# A minibinder against a RelE/ParE family toxin

The target is a type II toxin-antitoxin system RelE/ParE family toxin from Acidobacteriota, possibly a single domain of it.

Target sequence: MRRLFLLTPEAKSDLEQILLDIAEDSPDTAERLRQEFYEGLQSLGRLPGIGHYHDELLSRKYRFWNFYSYVVAYVWEARPIQVISVVHGARDLAVFFNLRVGQDT

Starting binder sequence: MSEKEYEKQQKKILAMYDREGEKADRKLKRKLAKAKRDGASLDDVTIAFREDEKYLQKKQAKYLAMLEELRKQ

Predicted complex (target, then binder):
Amino acid sequence: MRRLFLLTPEAKSDLEQILLDIAEDSPDTAERLRQEFYEGLQSLGRLPGIGHYHDELLSRKYRFWNFYSYVVAYVWEARPIQVISVVHGARDLAVFFNLRVGQDT
Amino acid sequence: MSEKEYEKQQKKILAMYDREGEKADRKLKRKLAKAKRDGASLDDVTIAFREDEKYLQKKQAKYLAMLEELRKQ
Repeated sequence: MRRLFLLTPEAKSDLEQILLDIAEDSPDTAERLRQEFYEGLQSLGRLPGIGHYHDELLSRKYRFWNFYSYVVAYVWEARPIQVISVVHGARDLAVFFNLRVGQDT
Repeated sequence: MSEKEYEKQQKKILAMYDREGEKADRKLKRKLAKAKRDGASLDDVTIAFREDEKYLQKKQAKYLAMLEELRKQ
């Protein structure tokens, strides 16, 4: 079966860190989440338009897709789609936004 | 249903989803622009993204369900 998504090295690192943190409490939960995540990304690859834009974060080359409390950023017109980041919800997006608009630093 | 009609209906559903996303994005932009003008804290910016995330999660679930139902026909 052909994989419909690719993870950049950065996105792969994001996901592995999420899974490692969960595995400290429950290896079984981490493994189930890994499987659900890959299944979700496969579904996203079938219908890349089901993500949404966030113009204040990235250009419209990218879309954002919600999965549990996580947000997946991806190049939505690439085939396979290219996942560039996995972030842990609204706080991480706010931090990212503040870093982006803090161009004086 | 014919493949041509399925593709037409799928395109309609995705266009509706994109319009909802555009509305959400404009609303978020207004909130973030106001926050920037007012010197808002990281917490205020986080609230804006949290509200946007909740709205978009509901819309994503709704439109995924519509697309799945269409696929079964």

All structures and binding effects described here are computational predictions, not measurements.

## Contacts near target H54 and I50

Step 1. The sequence containing D52H is predicted to bind more tightly than the starting design. Binder position 52, in helix 2, only grazes target H54 with either side chain, but its neighbours change. Binder F49 now rests against H54, and binder E53 trades a hydrogen bond to the target A90 backbone for bonds to target H54 and N66. The benefit may therefore be indirect. This variant becomes the reference, the best design so far, on which new replacements are made.

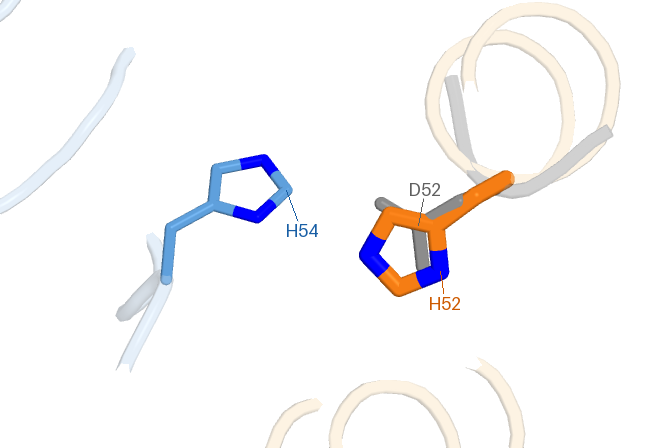
D52H beside target H54, with the old side chain in gray, the new one in orange and target residues in blue. The close-ups each come from a single predicted structure, whose polar contacts are dashed; the description keeps to bonds found in a majority of the models.

Step 2. Set against the reference, the Y17L variant is indistinguishable in predicted binding. Binder Y17, in helix 1, lies against target I50 and hydrogen-bonds to its backbone. Leucine keeps only the nonpolar contact, and binder L32 also loses touch with target E56. The hydrogen bond seems dispensable here, but nothing is gained and Y17 stays.

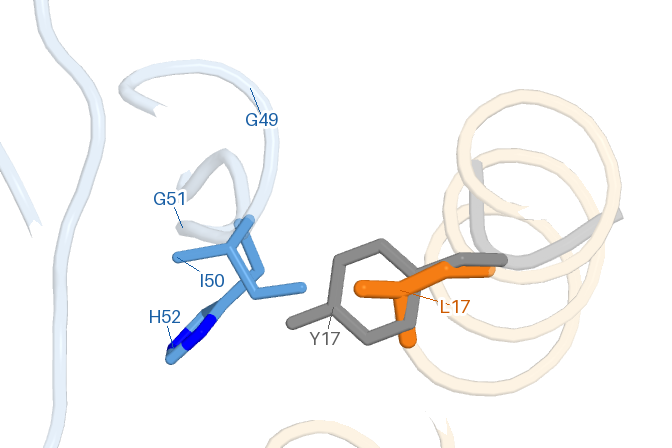
Y17L with target G49, I50, G51 and H52.

## The patch around target L93 and the R60/R63 edge

Step 3. With F49Y and Q57I together, predicted binding suffers badly. Binder F49, in helix 2, sits in a largely nonpolar patch formed by target H54, E56, L57, L93, A94 and F97. Binder Q57 touches target N66 and hydrogen-bonds to the target Y68 backbone, which an isoleucine side chain cannot do. The variant cannot be placed reliably on the target, and the two effects cannot be separated.

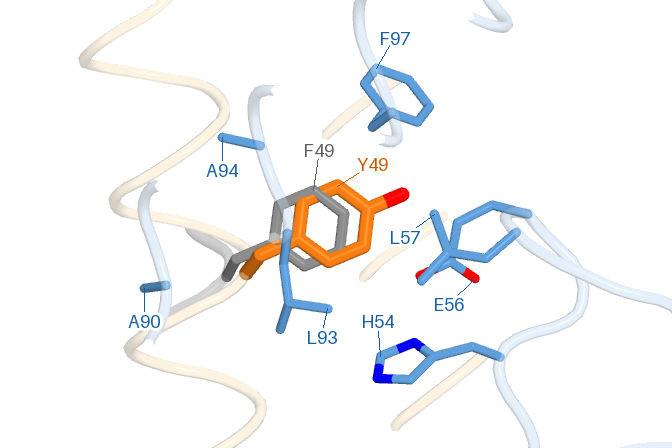
F49Y laid onto the earlier design's pose, with target H54, E56, L57, A90, L93, A94 and F97.

Step 4. The Y17M, F49N variant is expected to bind far worse, and no dependable complex emerges. Methionine gives up the hydrogen bond to target I50, as leucine did at no evident cost. That makes F49N the likelier cause, since a small polar amide would cover little of the patch, although it is not tested alone.

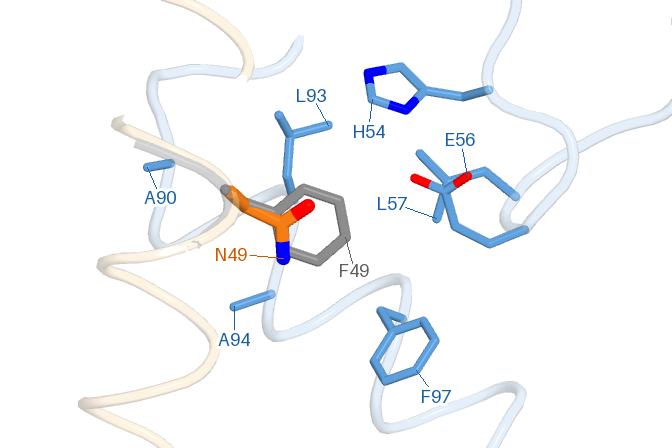
F49N laid onto the earlier design's pose, with the target patch including L57, L93 and F97.

Step 5. The D18S variant binds much worse, according to the prediction. Binder D18, in helix 1, forms a salt bridge with R63 on a target strand. Serine is shorter and uncharged, and with it the binder's position becomes uncertain. As this is a lone replacement, it suggests that the charge pair helps anchor helix 1.

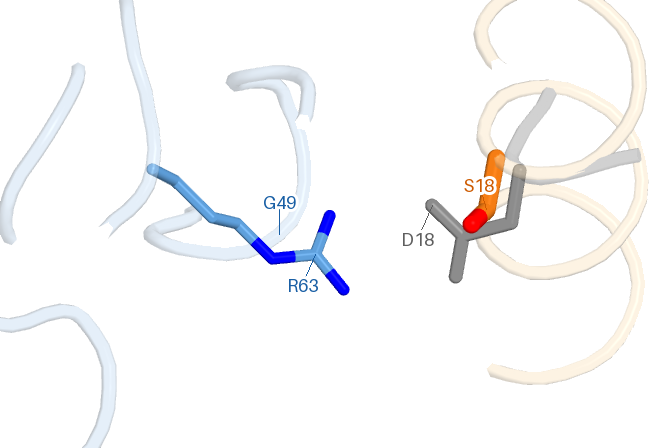
D18S with target G49 and R63.

Step 6. For Y17T, F49I and Q60Y combined, computed binding is far lower, with no well-defined arrangement on the target. Threonine shortens the side chain facing target I50, and isoleucine removes the flat ring from the nonpolar patch. Tyrosine displaces a helix 2 glutamine that touches target W65 and hydrogen-bonds to the target N66 backbone. Any of these could contribute.

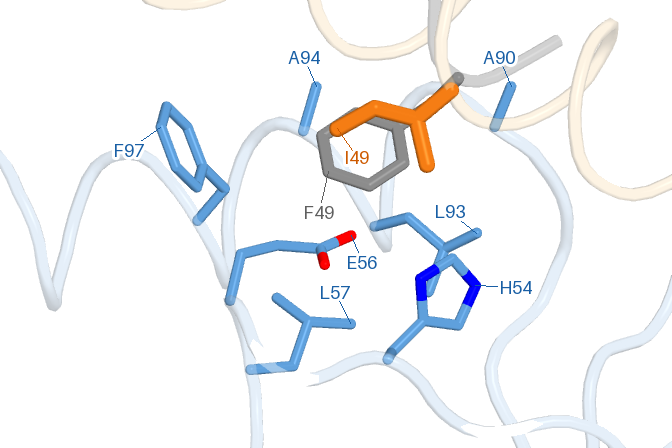
F49I laid onto the earlier design's pose, with the target patch including L57, L93 and F97.

Step 7. The sequence containing D18G, E22K and K36Y is predicted to bind much more loosely, and its placement is unreliable. In the reference, binder D18 and E22 pair with target R63 and R60, while binder K36 touches target V101. Glycine removes one acid and tends to weaken helices, and lysine brings a positive charge toward R60. The result agrees with D18S without isolating any replacement.

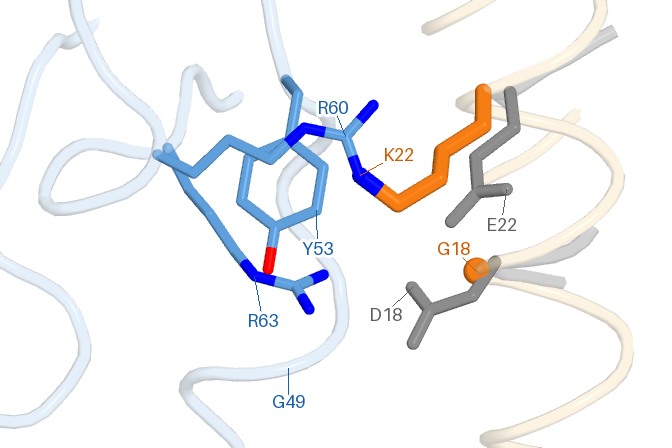
D18G and E22K laid onto the earlier design's pose, with target G49, Y53, R60 and R63.

Step 8. Against the reference, the F49H, R50A variant is far inferior in modelled binding and yields no trustworthy complex. Histidine keeps a ring at binder position 49, but a smaller, more polar one that may suit target L57, L93 and F97 poorly. Alanine also removes most of the arginine that leans on target A90.

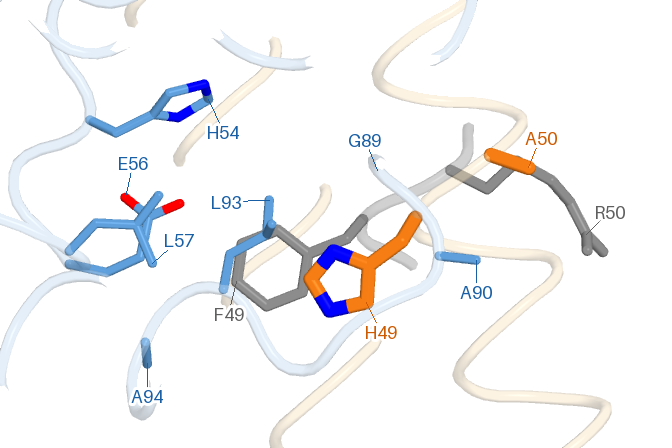
F49H and R50A with target residues including L57, A90 and L93.

Step 9. With Y17H, F49Y and R50A, predicted binding improves. Binder H17 keeps the contact and backbone hydrogen bond with target I50 and adds a bond to the target G51 backbone. Binder L14 also comes against I50. Elsewhere the interface thins: binder Y49 only brushes target E56, binder A50 has no consistent partner, and binder L32 and K36 lose their contacts with target E56, F97 and V101.

These contacts do not fully explain the gain, and no single replacement can take the credit. F49Y and R50A are evidently tolerated in this combination, which shifts suspicion in steps 3 and 8 toward Q57I and F49H. All three replacements enter the reference.

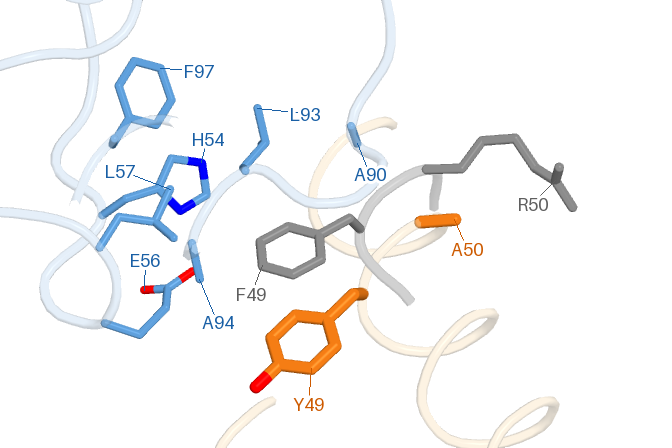
F49Y and R50A with target residues including E56, A90, L93 and F97.

## Helix 2 along target H52 and N66

Step 10. The L56T variant is expected to bind far worse. Binder L56 lies against H52 in a target loop, and with threonine the binder finds no convincing position. The shorter side chain may fail to reach the histidine, and its branching near the backbone is also less favorable in a helix.

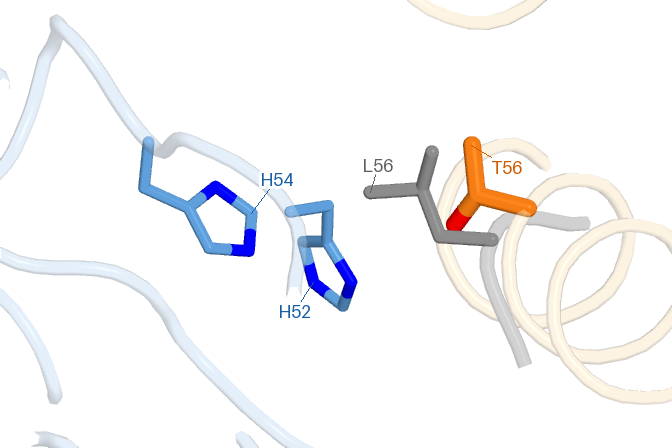
L56T laid onto the earlier design's pose, with target H52 and H54.

Step 11. The L56R, Y63D variant binds better, according to the prediction. Binder R56 keeps the contact with target H52, plausibly through its long carbon chain, and binder position 63 is only marginally in touch with target I50 before and after.

In helix 1, binder L14 gains target L47, binder K29 forms a salt bridge with target D55, and binder L32 regains target E56. Binder D25 no longer sits close to the like charge of D55. The binder's H17 bond to target G51 and E22 bridge to target R60 are lost. Both replacements are carried forward, with their separate shares unknown.

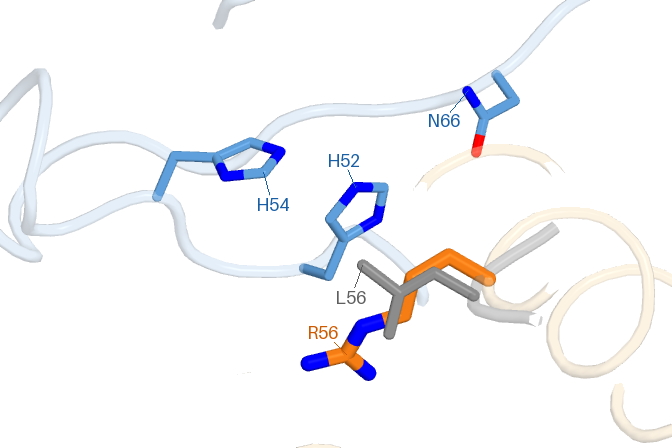
L56R with target H52, H54 and N66.

Step 12. For L14V, L42H and Q60R together, computed binding is much lower, and the model cannot settle on a complex. Valine shortens a leucine that reaches target L47 and I50. Histidine brings polarity to a leucine site against target R91, A94 and V95. Arginine may be unable to reproduce the bond from binder Q60 to the target N66 backbone. The cause remains unresolved.

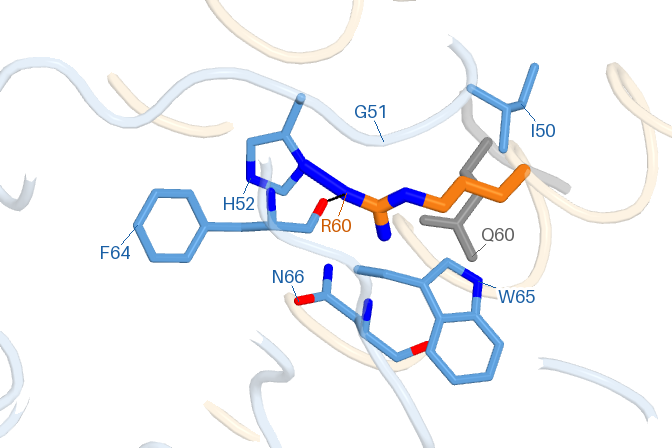
Q60R with target residues including I50, W65 and N66.

Step 13. The sequence containing E53H is predicted to bind far more loosely, with no credible docked position. Binder E53 hydrogen-bonds to target H52, H54 and N66 and rests against target L93. A flexible side chain ending in a carboxylate can accept hydrogen bonds from several directions, a role that a rigid histidine ring probably cannot fill.

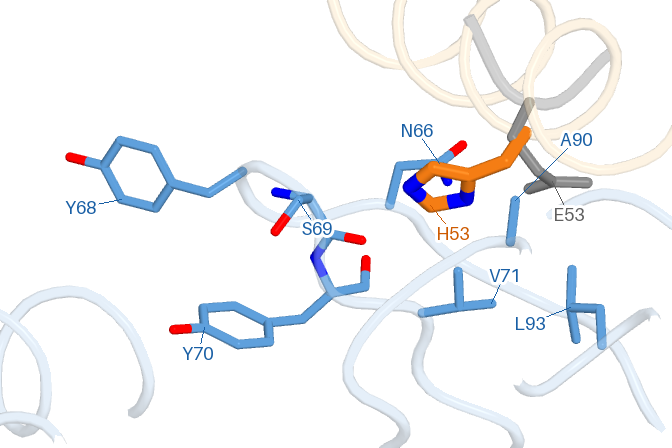
E53H laid onto the earlier design's pose, with target residues including N66, Y68 and L93.

Step 14. Compared with the reference, the A50Q, E53Y, R56S variant is far inferior in predicted binding and has no reliable placement. Binder A50 has only a glancing contact with target A90 to lose. Tyrosine, however, removes the E53 carboxylate, and serine shortens the reach toward target H52. Either could suffice, judging by steps 13 and 10.

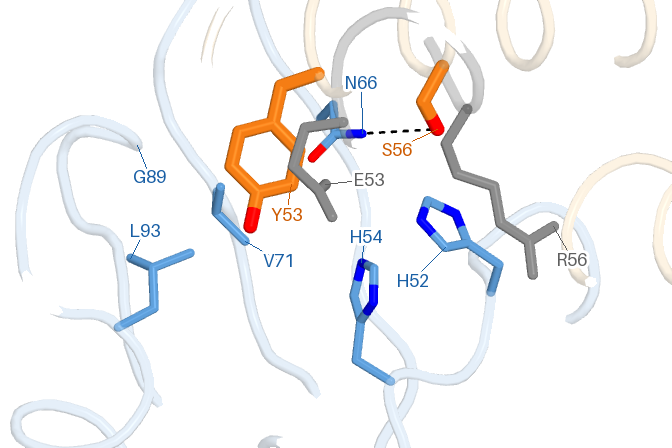
E53Y and R56S with target residues including H52, H54, N66 and L93.

Step 15. With R56A, modelled binding suffers heavily. Alanine keeps no lasting contact with target H52, and the binder shifts. Binder Q10 loses target L47, and binder L14 loses both L47 and I50. New contacts from binder D25 to target H54, and from binder Q57 to target I50 and W65, do not compensate. Alanine favors helices, so side-chain reach looks like the better explanation at position 56.

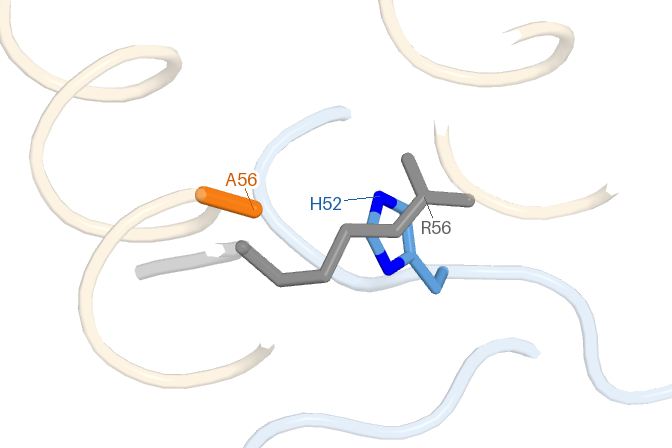
R56A and target H52, with the old binder laid onto the new pose.

## Contacts around target D55 and E56

Step 16. The L32F variant is expected to bind far worse. Phenylalanine touches the same target residues as this helix 1 leucine, E56 and F97, but binder Y49 loses contact with target L57. The larger ring may crowd the patch that positions 32 and 49 share, though the contacts alone hardly explain so large a drop.

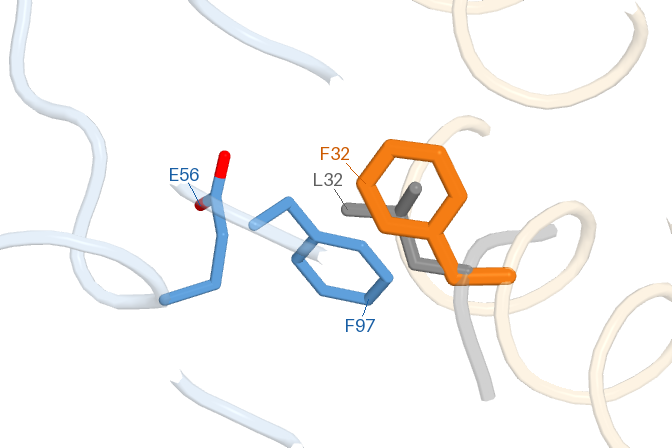
L32F with target E56 and F97.

Step 17. The D25S variant binds better, according to the prediction. Binder D25 skims target Y53, and serine skims target D55 instead. The salt bridge from binder E22 to target R60 returns, while binder L67 loses target L47. Removing a negative charge near acidic D55 and E56 may help, although the close approach to D55 had already gone in step 11. D25S joins the reference.

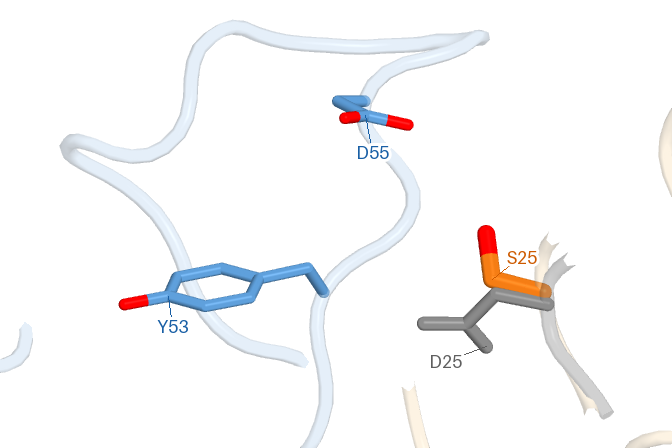
D25S with target Y53 and D55.

Step 18. For H17E, E22Q and Y49F together, computed binding is far lower, and no dependable complex forms. Glutamate replaces the histidine bonded to the target I50 backbone, and glutamine removes the charge paired with target R60. In the reference, binder Y49 now spans the nonpolar patch and hydrogen-bonds to target E56, a bond phenylalanine cannot make. Since F49 served in earlier references, the lost hydroxyl need not be the cause.

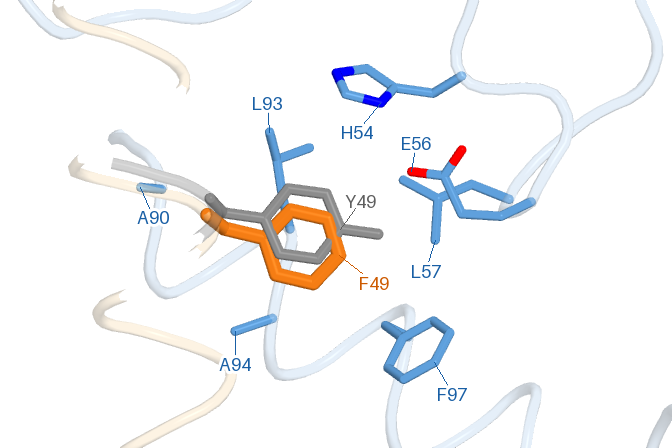
Y49F laid onto the earlier design's pose, with target residues including E56, L57, L93 and F97.

## The whole interface

The best design is the reference from step 17, carrying Y17H, D25S, F49Y, R50A, D52H, L56R and Y63D. It is predicted to bind far better than the starting design, with a confidently modelled interface.

Final binder sequence: MSEKEYEKQQKKILAMHDREGEKASRKLKRKLAKAKRDGASLDDVTIAYAEHEKYRQKKQAKDLAMLEELRKQ

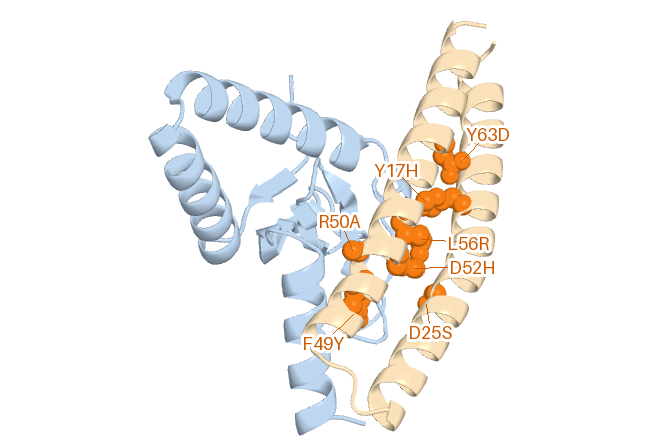
The final complex, with the target in pale blue, the binder in pale orange and side chains that differ from the start as orange spheres.

The clearest preferences in the predictions come from lone replacements. They favor aspartate at binder position 18 facing target R63, and glutamate at 53 among target H52, H54 and N66. Position 56 appears to need a side chain long enough to reach target H52, such as arginine or leucine. Leucine is favored over phenylalanine at 32, and histidine at 52 and serine at 25 are each favored over aspartate.

Combined replacements suggest, less firmly, that binder position 49 needs tyrosine or phenylalanine against target L57, L93, A94 and F97. Position 17 accommodates histidine, tyrosine or leucine against target I50. The best model also retains binder L14 and L42 on nonpolar surfaces, E22 and K29 opposite target R60 and D55, and Q57 and Q60 bonded to the target backbone, though none is tested alone.

The predictions argue against removing the acids at 18 and 53, shortening 56 or enlarging 32. They also give reason to be wary of asparagine, isoleucine or histidine at 49.